Nanobody substitutions against a bacterial MaoC-like protein

The target is a bacterial protein containing a MaoC-like domain.

Target sequence: MAINIEIGQEIPGLSKTAFSPIEQDARNPIHTDEYAQKQGMQGALVPGSTLLSYMLEMLYNTFEEKWLHSGKINISFIGGGAVNGDQITTHGKIKSIDPQEGGNRITLDLWMENQDGVKIMVGEASCLR

The starting binder is a nanobody (VHH) of 120 residues: QVQLVETGGGLVQAGGSLRLSCAASGNTSSIFIMGWFRQAPGKQRELVAAIFWSGKAKYADSVKGRFTISRDNTKGSVYLQMNSLKPEDTAVYYCAAQVVYPDGTSDTYWGRGTQVTVSS

The predicted pose of the binder on its target:
């Protein structure tokens, strides 16, 4: 799929209902509804690996095989993460386009927001196009 | 920091099947995407299939319905079941893995490849 390659343009993002099945992740107590209720949360904490997988899916959808070839990501988790049922959106905004051998290296600002517009992940990615 | 070793290649007649395996070793704790690429003589390396930590798989159009990618996240292994093989599938098959470390940075690692030859 061809994307609009201009600085400031967002690549297609994802919308997800964050979910980690309790029985699949129950070995870590922070991923159970019982733990969440004990800590005053609305649901079980979703693993950082699940959230990162949403971000990587967004990047793979745009860059496809080039992502495995030349994709780089650097992210930080911020805020309190996500609980089961949170509505998550992923975002990538083109920050720079740098000519290199083999094409242009596209650098993106990344962020992930919950339903309240609170950022729970931020970072940067780059990939040749 | 991560080594990938492909096994299972070989010579097979058209219509046959092979199963490739890729074992990861070293610092494998955060392999998020694994995939298979192939390169035939005189051609560019191309994606065959990729699989996410979640189990979601993506395939090249040329192999859909014939090849199945799977992974074992506890072993850090990825597999490619190749059915209904055609001479056009002849290539060196490479395993690739994208790792995202706890500090949030990433690297992609490649195996040395395994030859698959499909005779008429």
């Amino acid at each position: 799929m061809a994307i609009n390659i201009e600085i400031g343009q967002e690549i297609p993002g994802l919308s997800k209902t964050a979910f980690s099945p309790i029985e699949q992740d129950a070995r870590n107590p922070i991923h159970t509804d019982e733990y969440a209720q004990k800590q005053g949360m609305q649901g079980a904490l979703v693993p950082g690996s699940t959230l990162l997988s949403y971000m990587l899916e967004m990047l793979y959808n745009t860059f496809e095989e080039k992502w495995l070839h030349s994709g780089k990501i650097n992210i930080s988790f911020i805020g309190g993460g996500a609980v089961n049922g949170d509505q998550i959106t992923t975002h990538g905004k083109i920050k720079s386009i740098d000519p290199q051998e083999g094409g242009n290296r596209i650098t993106l600002d990344l962020w992930m927001e919950n339903q309240d517009g609170v950022k729970i992940m931020v970072g940067e990615a780059s990939c040749l196009r | 920091q991560v080594q990938l070793v492909e096994t299972g290649g070989g010579l097979v007649q058209a219509g046959g099947s092979l199963r490739l395996s890729c074992a990861a070793s070293g610092n494998t704790s955060s392999i998020f995407i694994m995939g298979w690429f192939r390169q035939a003589p005189g051609k560019q390396r191309e994606l065959v299939a990729a699989i996410f930590w979640s189990g979601k798989a993506k395939y090249a159009d040329s192999v859909k319905g014939r090849f199945t990618i799977s992974r074992d996240n506890t072993k850090g292994s990825v597999y490619l079941q190749m059915n209904s093989l055609k001479p056009e599938d002849t290539a060196v098959y490479y395993c690739a893995a994208q790792v995202v470390y706890p500090d949030g940075t990433s690297d992609t690692y490649w195996g040395r490849g395994t030859q698959v030859t499909v005779s008429s």

Numbering runs sequentially along each chain, not by an antibody scheme. The site on the target includes a helical face bearing Leu52, Leu56, Glu57 and Tyr60, a neighboring helical patch at Trp67 and Leu68, and a strand running through Ile73 and Ile75. All structures and binding outcomes here are computed rather than measured. Each variant is built on, and compared with, the working design, meaning the best so far.

1. Is this binder improved by G104L? Prediction: It appears not; binding worsens. Gly104 in CDR3 makes a backbone hydrogen bond with target Ile75, and with leucine there is no reliable model of the complex. A bulky side chain may interfere with that close approach to the strand.

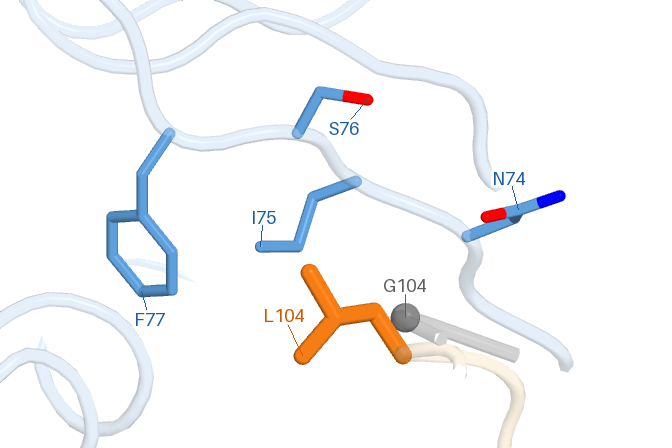
G104L near target Asn74, Ile75 and Phe77, with the old side chain gray, the new one orange and target residues blue. Each close-up shows one of several predicted models, with close polar atoms joined by dashes; a bond that most other predictions lack is treated as absent in the text.

2. Is binding lost with S106V? Prediction: No, it is gained. Ser106 in CDR3 hydrogen-bonds to the backbone of target Ile73, whereas valine packs against target Leu52, Leu56 and Ile73, a nonpolar cluster that probably suits it better. The binder shifts, bringing its Phe32 against target Ser53 and Glu57 and its Ile33 against target Tyr60. S106V joins the working design.

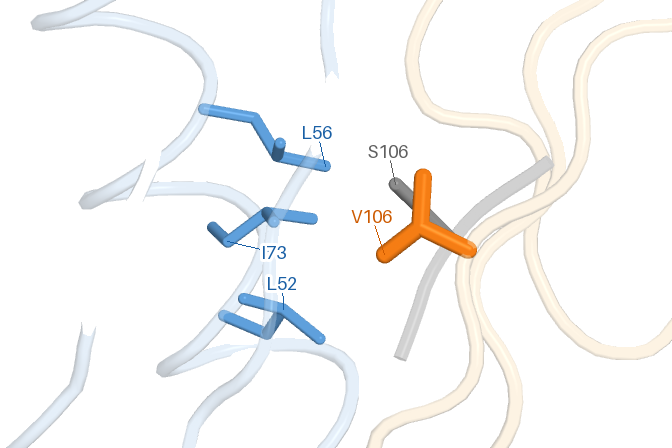
S106V with target Leu52, Leu56 and Ile73, the old binder superimposed on the new pose.

3. Is F32Y+K58L+Y101V a neutral change for binding? Prediction: No, it is highly detrimental. Phe32 in CDR1 lies against target Ser53, Leu56, Glu57 and Tyr60, while Lys58 in CDR2 only grazes that tyrosine and Tyr101 in CDR3 has no consistent partner. The variant yields no dependable pose, and the three effects cannot be separated.

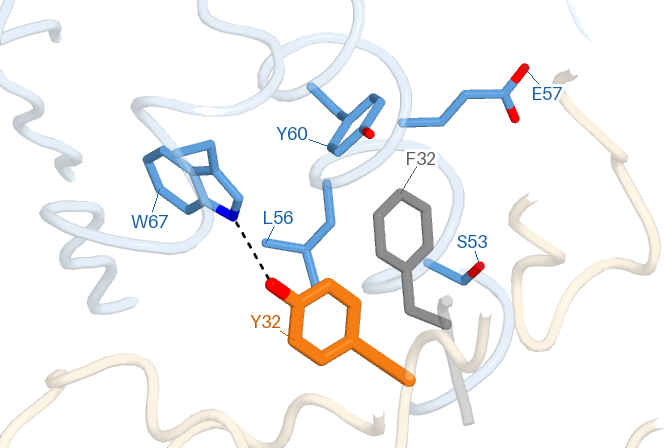
F32Y with target Ser53, Leu56, Glu57 and Tyr60.

4. Is K58D tolerated without loss of affinity? Prediction: No, affinity falls. Lysine and aspartate alike just brush target Tyr60, and binder Phe52 gains contact with target Glu57. The charge reverses, but the contacts do not explain the decline.

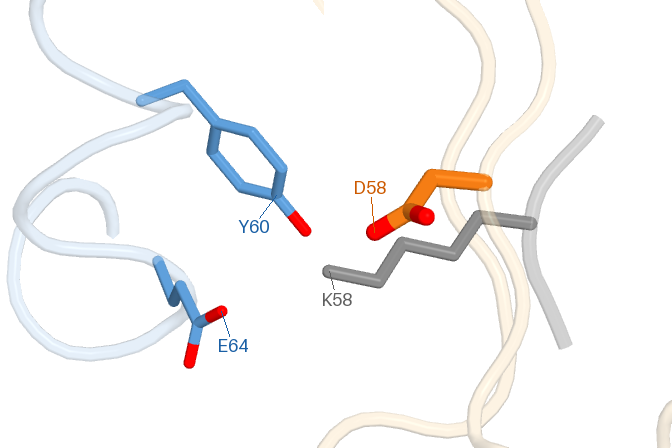
K58D near target Tyr60 and Glu64.

5. Does I33S raise, lower or preserve binding? Prediction: It lowers it sharply. Ile33 in CDR1 spans target Tyr60 and Leu68, and with serine the binder finds no convincing placement. A small polar side chain probably cannot cover these two hydrophobic neighbors.

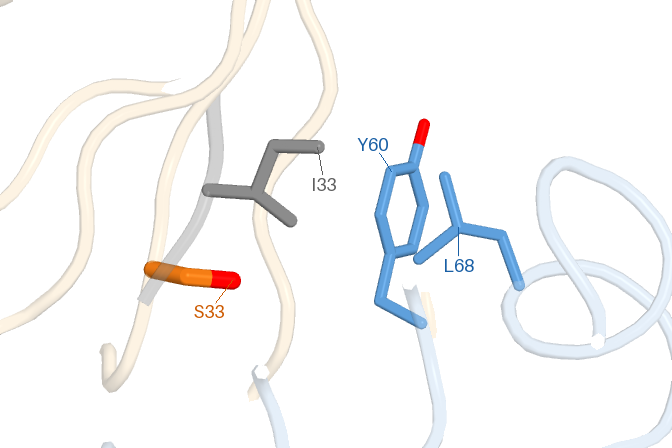
I33S with target Tyr60 and Leu68.

6. What binding outcome is expected for V100F? Prediction: Likely impaired relative to the working design. Val100 in CDR3 touches target Ser49 and Leu52; phenylalanine keeps only the leucine. The binder moves, and its Trp53 leaves target Ser53 and Tyr54. In this setting the ring seems to disturb the fit without finding new partners.

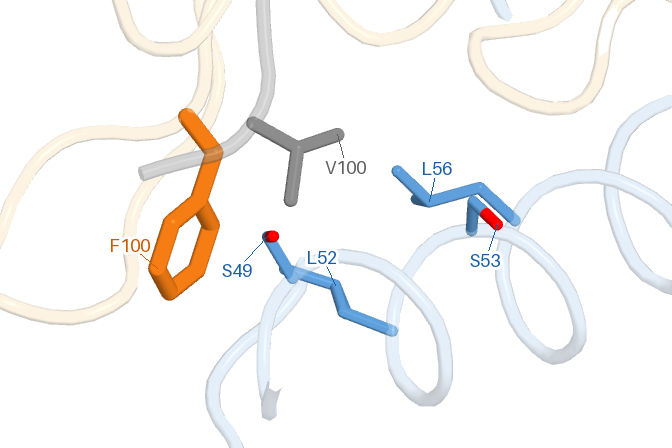
V100F with target Ser49, Leu52, Ser53 and Leu56.

7. Is this binder improved by I33Y+K58W+V100I? Prediction: It appears not; binding is much worse. All three binder side chains grow, including Ile33 against target Tyr60 and Leu68, and Val100 against target Ser49 and Leu52. No trustworthy pose emerges. Crowding is plausible, though no single substitution can be blamed.

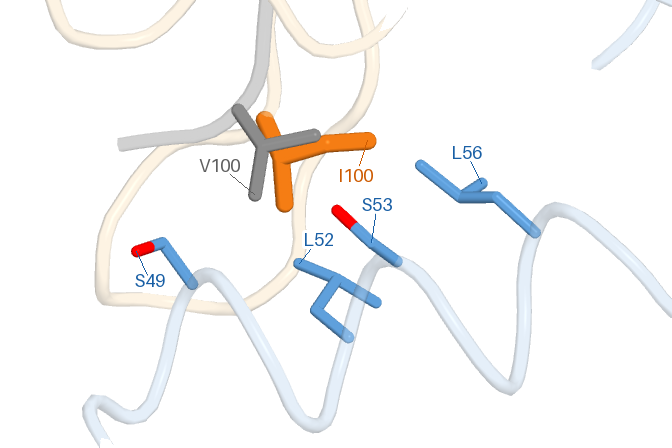
V100I near target Ser49 and Leu52, the variant superimposed on the earlier design's pose.

8. Is binding lost with Y101E+G104P+V106W? Prediction: Yes, it declines steeply. In CDR3, glutamate adds a charge, proline restricts the backbone beside target Ile75, and tryptophan replaces the valine resting on target Leu52, Leu56 and Ile73. Any of these could contribute, and the complex cannot be modelled with confidence.

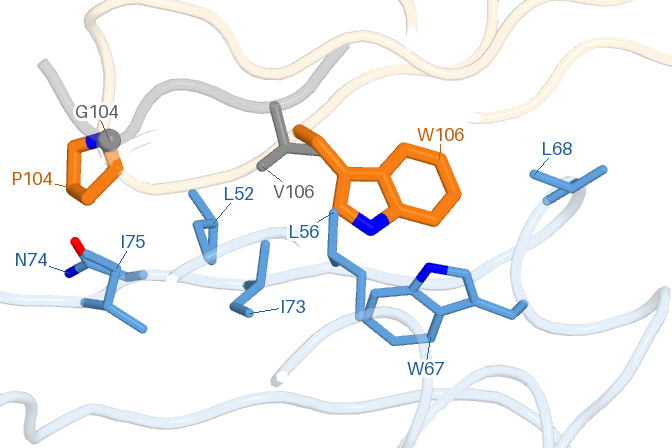
V106W and G104P near target Leu52, Leu56, Ile73 and Ile75, the variant superimposed on the earlier design's pose.

9. Is F32S+I33L+G104P neutral as far as binding goes? Prediction: No, it is strongly detrimental. The variant removes the CDR1 ring lying along the target helix, reshapes the side chain touching target Tyr60 and Leu68, and stiffens CDR3. Its placement is uncertain, so the cause remains unresolved.

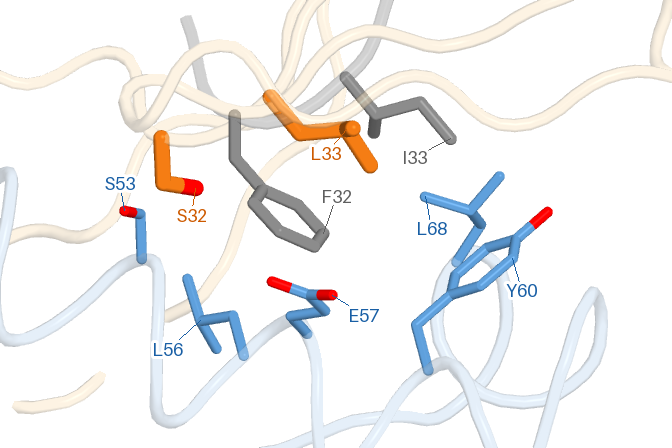
F32S and I33L with target Leu56, Glu57, Tyr60 and Leu68.

10. Is F32L+I33F+V100T tolerated without loss of affinity? Prediction: No, the loss is large. Both CDR1 residues stay hydrophobic but change size, while threonine brings a hydroxyl to the position touching target Ser49 and Leu52. No credible pose results, suggesting that shape or polarity matters somewhere among the three.

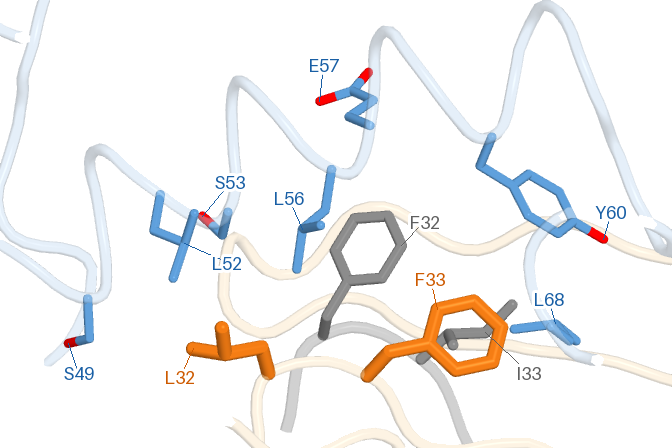
F32L and I33F with target Leu52, Leu56, Tyr60 and Leu68.

11. Does F32V+W53F+Q98L raise, lower or preserve binding? Prediction: It lowers it greatly. Besides shrinking binder Phe32, it trims Trp53 in CDR2, which rests on target Ser53 and Tyr54. It also replaces Gln98 in CDR3, whose hydrogen bond to target Trp67 a leucine side chain cannot make. The model is too uncertain to show which matters most.

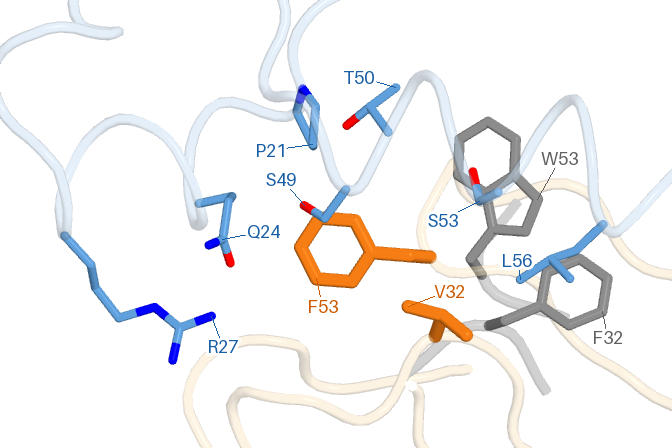
W53F and F32V with target Ser49, Thr50, Ser53 and Leu56.

12. How is V100L expected to bind relative to the working design? Prediction: Likely less well. Like phenylalanine, leucine keeps target Leu52 but loses target Ser49. The pose shifts, separating binder Ile33 from target Tyr60 and binder Trp53 from target Ser53. Extra bulk here again seems poorly accommodated in the present design.

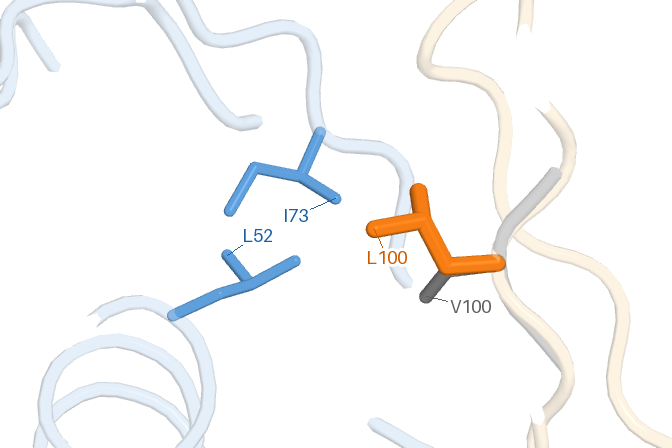
V100L with target Leu52 and Ile73, the old binder superimposed on the new pose.

13. Is this binder improved by F32I? Prediction: It appears not; binding weakens. Isoleucine keeps target Ser53 and Leu56 but trades target Glu57 and Tyr60 for Ser49 and Leu52. As the binder shifts, its Ile33 also leaves target Tyr60. The new packing apparently does not make up for the old.

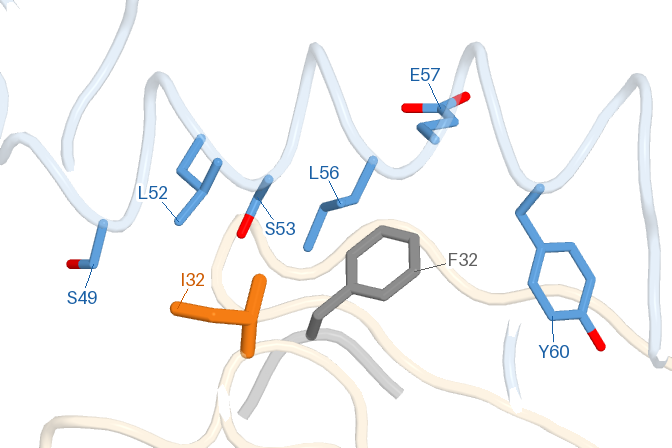
F32I with target Ser49, Leu52, Ser53, Leu56, Glu57 and Tyr60.

14. Is binding lost with F32G? Prediction: Yes, it declines. Glycine hardly reaches target Leu56, and in the altered pose binder Val106 loses target Leu52 and Leu56. Binder Trp53 gains a hydrogen bond to target Thr50, but this probably cannot offset the missing hydrophobic packing.

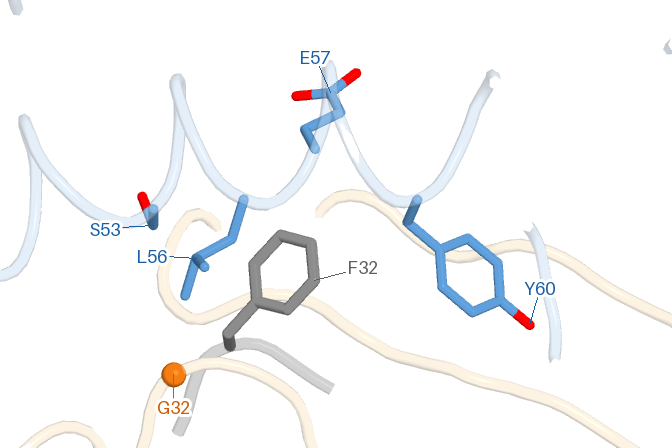
F32G with target Ser53, Leu56, Glu57 and Tyr60.

15. Is F32Q a neutral change for binding? Prediction: No, it is beneficial. Glutamine packs against target Leu52 and Leu56 and hydrogen-bonds to the backbone of target Ser49. The binder shifts, its Phe52 gaining target Leu56 and Glu57 while its Ile33 leaves target Tyr60. Isoleucine produces similar rearrangements without benefit, so the added hydrogen bond is a plausible reason for the gain. F32Q is carried forward alongside S106V.

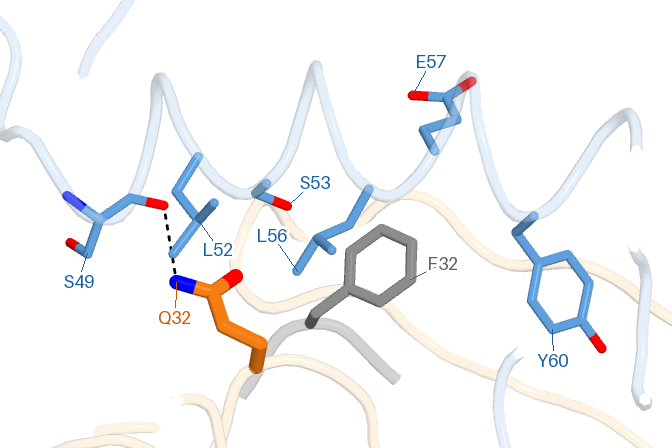
F32Q with target Ser49, Leu52, Ser53 and Leu56.

16. Is K58H tolerated without loss of affinity? Prediction: No, affinity drops markedly. In the current pose, binder Lys58 lies against target Tyr60 and hydrogen-bonds to target Asn61. Histidine retains only the packing, and binder Gln98 stops packing against target Trp67. Losing a polar contact without a replacement may be the cost.

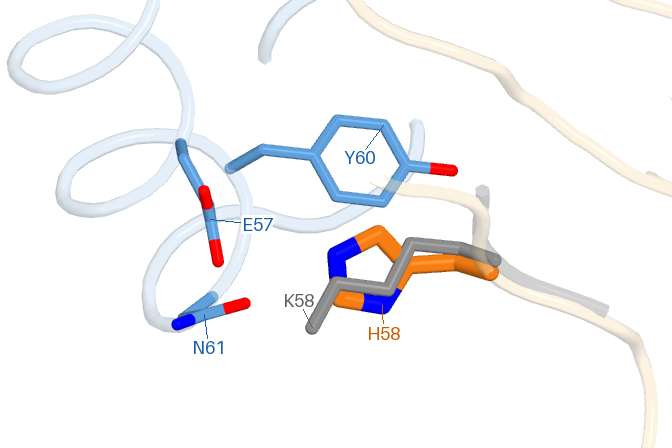
K58H with target Glu57, Tyr60 and Asn61.

17. Does F52L+K58D+V100F raise, lower or preserve binding? Prediction: It raises it. In CDR2, the new leucine keeps target Glu57 and Tyr60 but gives up Leu56, and the aspartate hydrogen-bonds to target Tyr60 in place of lysine's bond to Asn61. Binder Phe100 contacts target Leu52, Ile75 and Phe77, where valine touched Leu52 and Ile73. Binder Ile33 regains target Tyr60, though binder Ser54 loses its hydrogen bonds to target Ser53. K58D and V100F each hurt alone earlier, so their effects probably depend on context, perhaps on F32Q or F52L. None of the three can be credited individually, and all are kept.

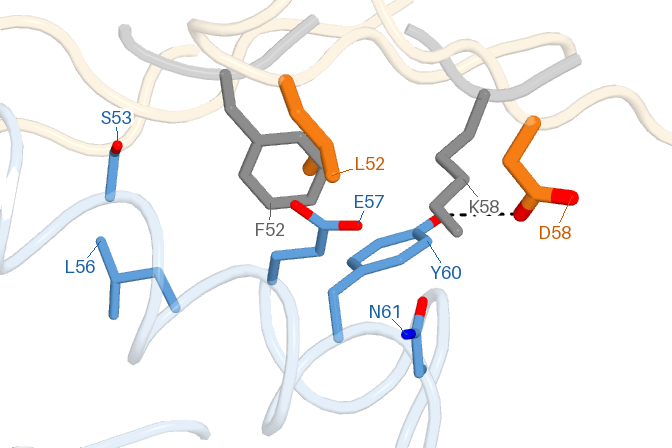
F52L and K58D with target Leu56, Glu57, Tyr60 and Asn61.

The best design overall carries F32Q+F52L+K58D+V100F+S106V. Its interface is confidently modelled, and it is predicted to bind far better than the start.

Final sequence: QVQLVETGGGLVQAGGSLRLSCAASGNTSSIQIMGWFRQAPGKQRELVAAILWSGKADYADSVKGRFTISRDNTKGSVYLQMNSLKPEDTAVYYCAAQVFYPDGTVDTYWGRGTQVTVSS

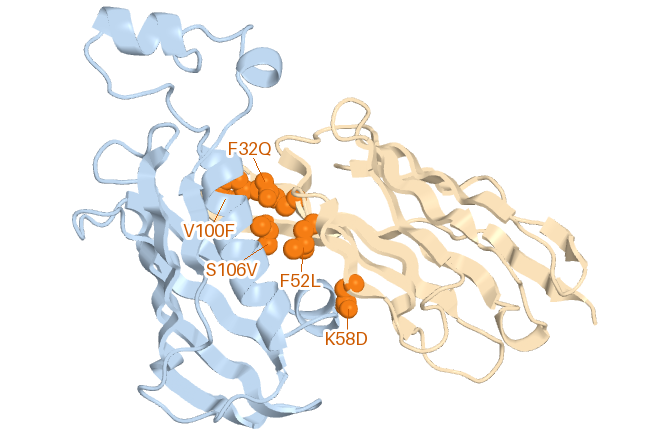
The whole final complex, with the target pale blue, the binder pale orange and side chains that differ from the start as orange spheres.

What does this target want from a binder? Along its helical face, the predictions favor a side chain at binder position 32 that can both pack and hydrogen-bond, as glutamine does, next to a hydrophobic Ile33 bridging target Tyr60 and Leu68. In CDR2, they favor keeping a hydrogen bond at position 58, with nonpolar packing at 52. In CDR3, they favor glycine at 104 beside the target strand and valine at 106 against target Ile73. Position 100 suits a hydrophobic residue, with phenylalanine favored only in the final combination, where it reaches target Ile75 and Phe77.

Other binder contacts persist without being tested alone: Lys56 forms a salt bridge with target Glu57, Gln98 hydrogen-bonds to target Trp67, and framework Phe37, Leu47 and Trp110 cover the patch around target Glu65 and His69.

The predictions argue against serine at binder position 33, glycine or isoleucine at 32, histidine at 58 and leucine at 104. They also caution against judging positions 58 and 100 apart from their neighbors.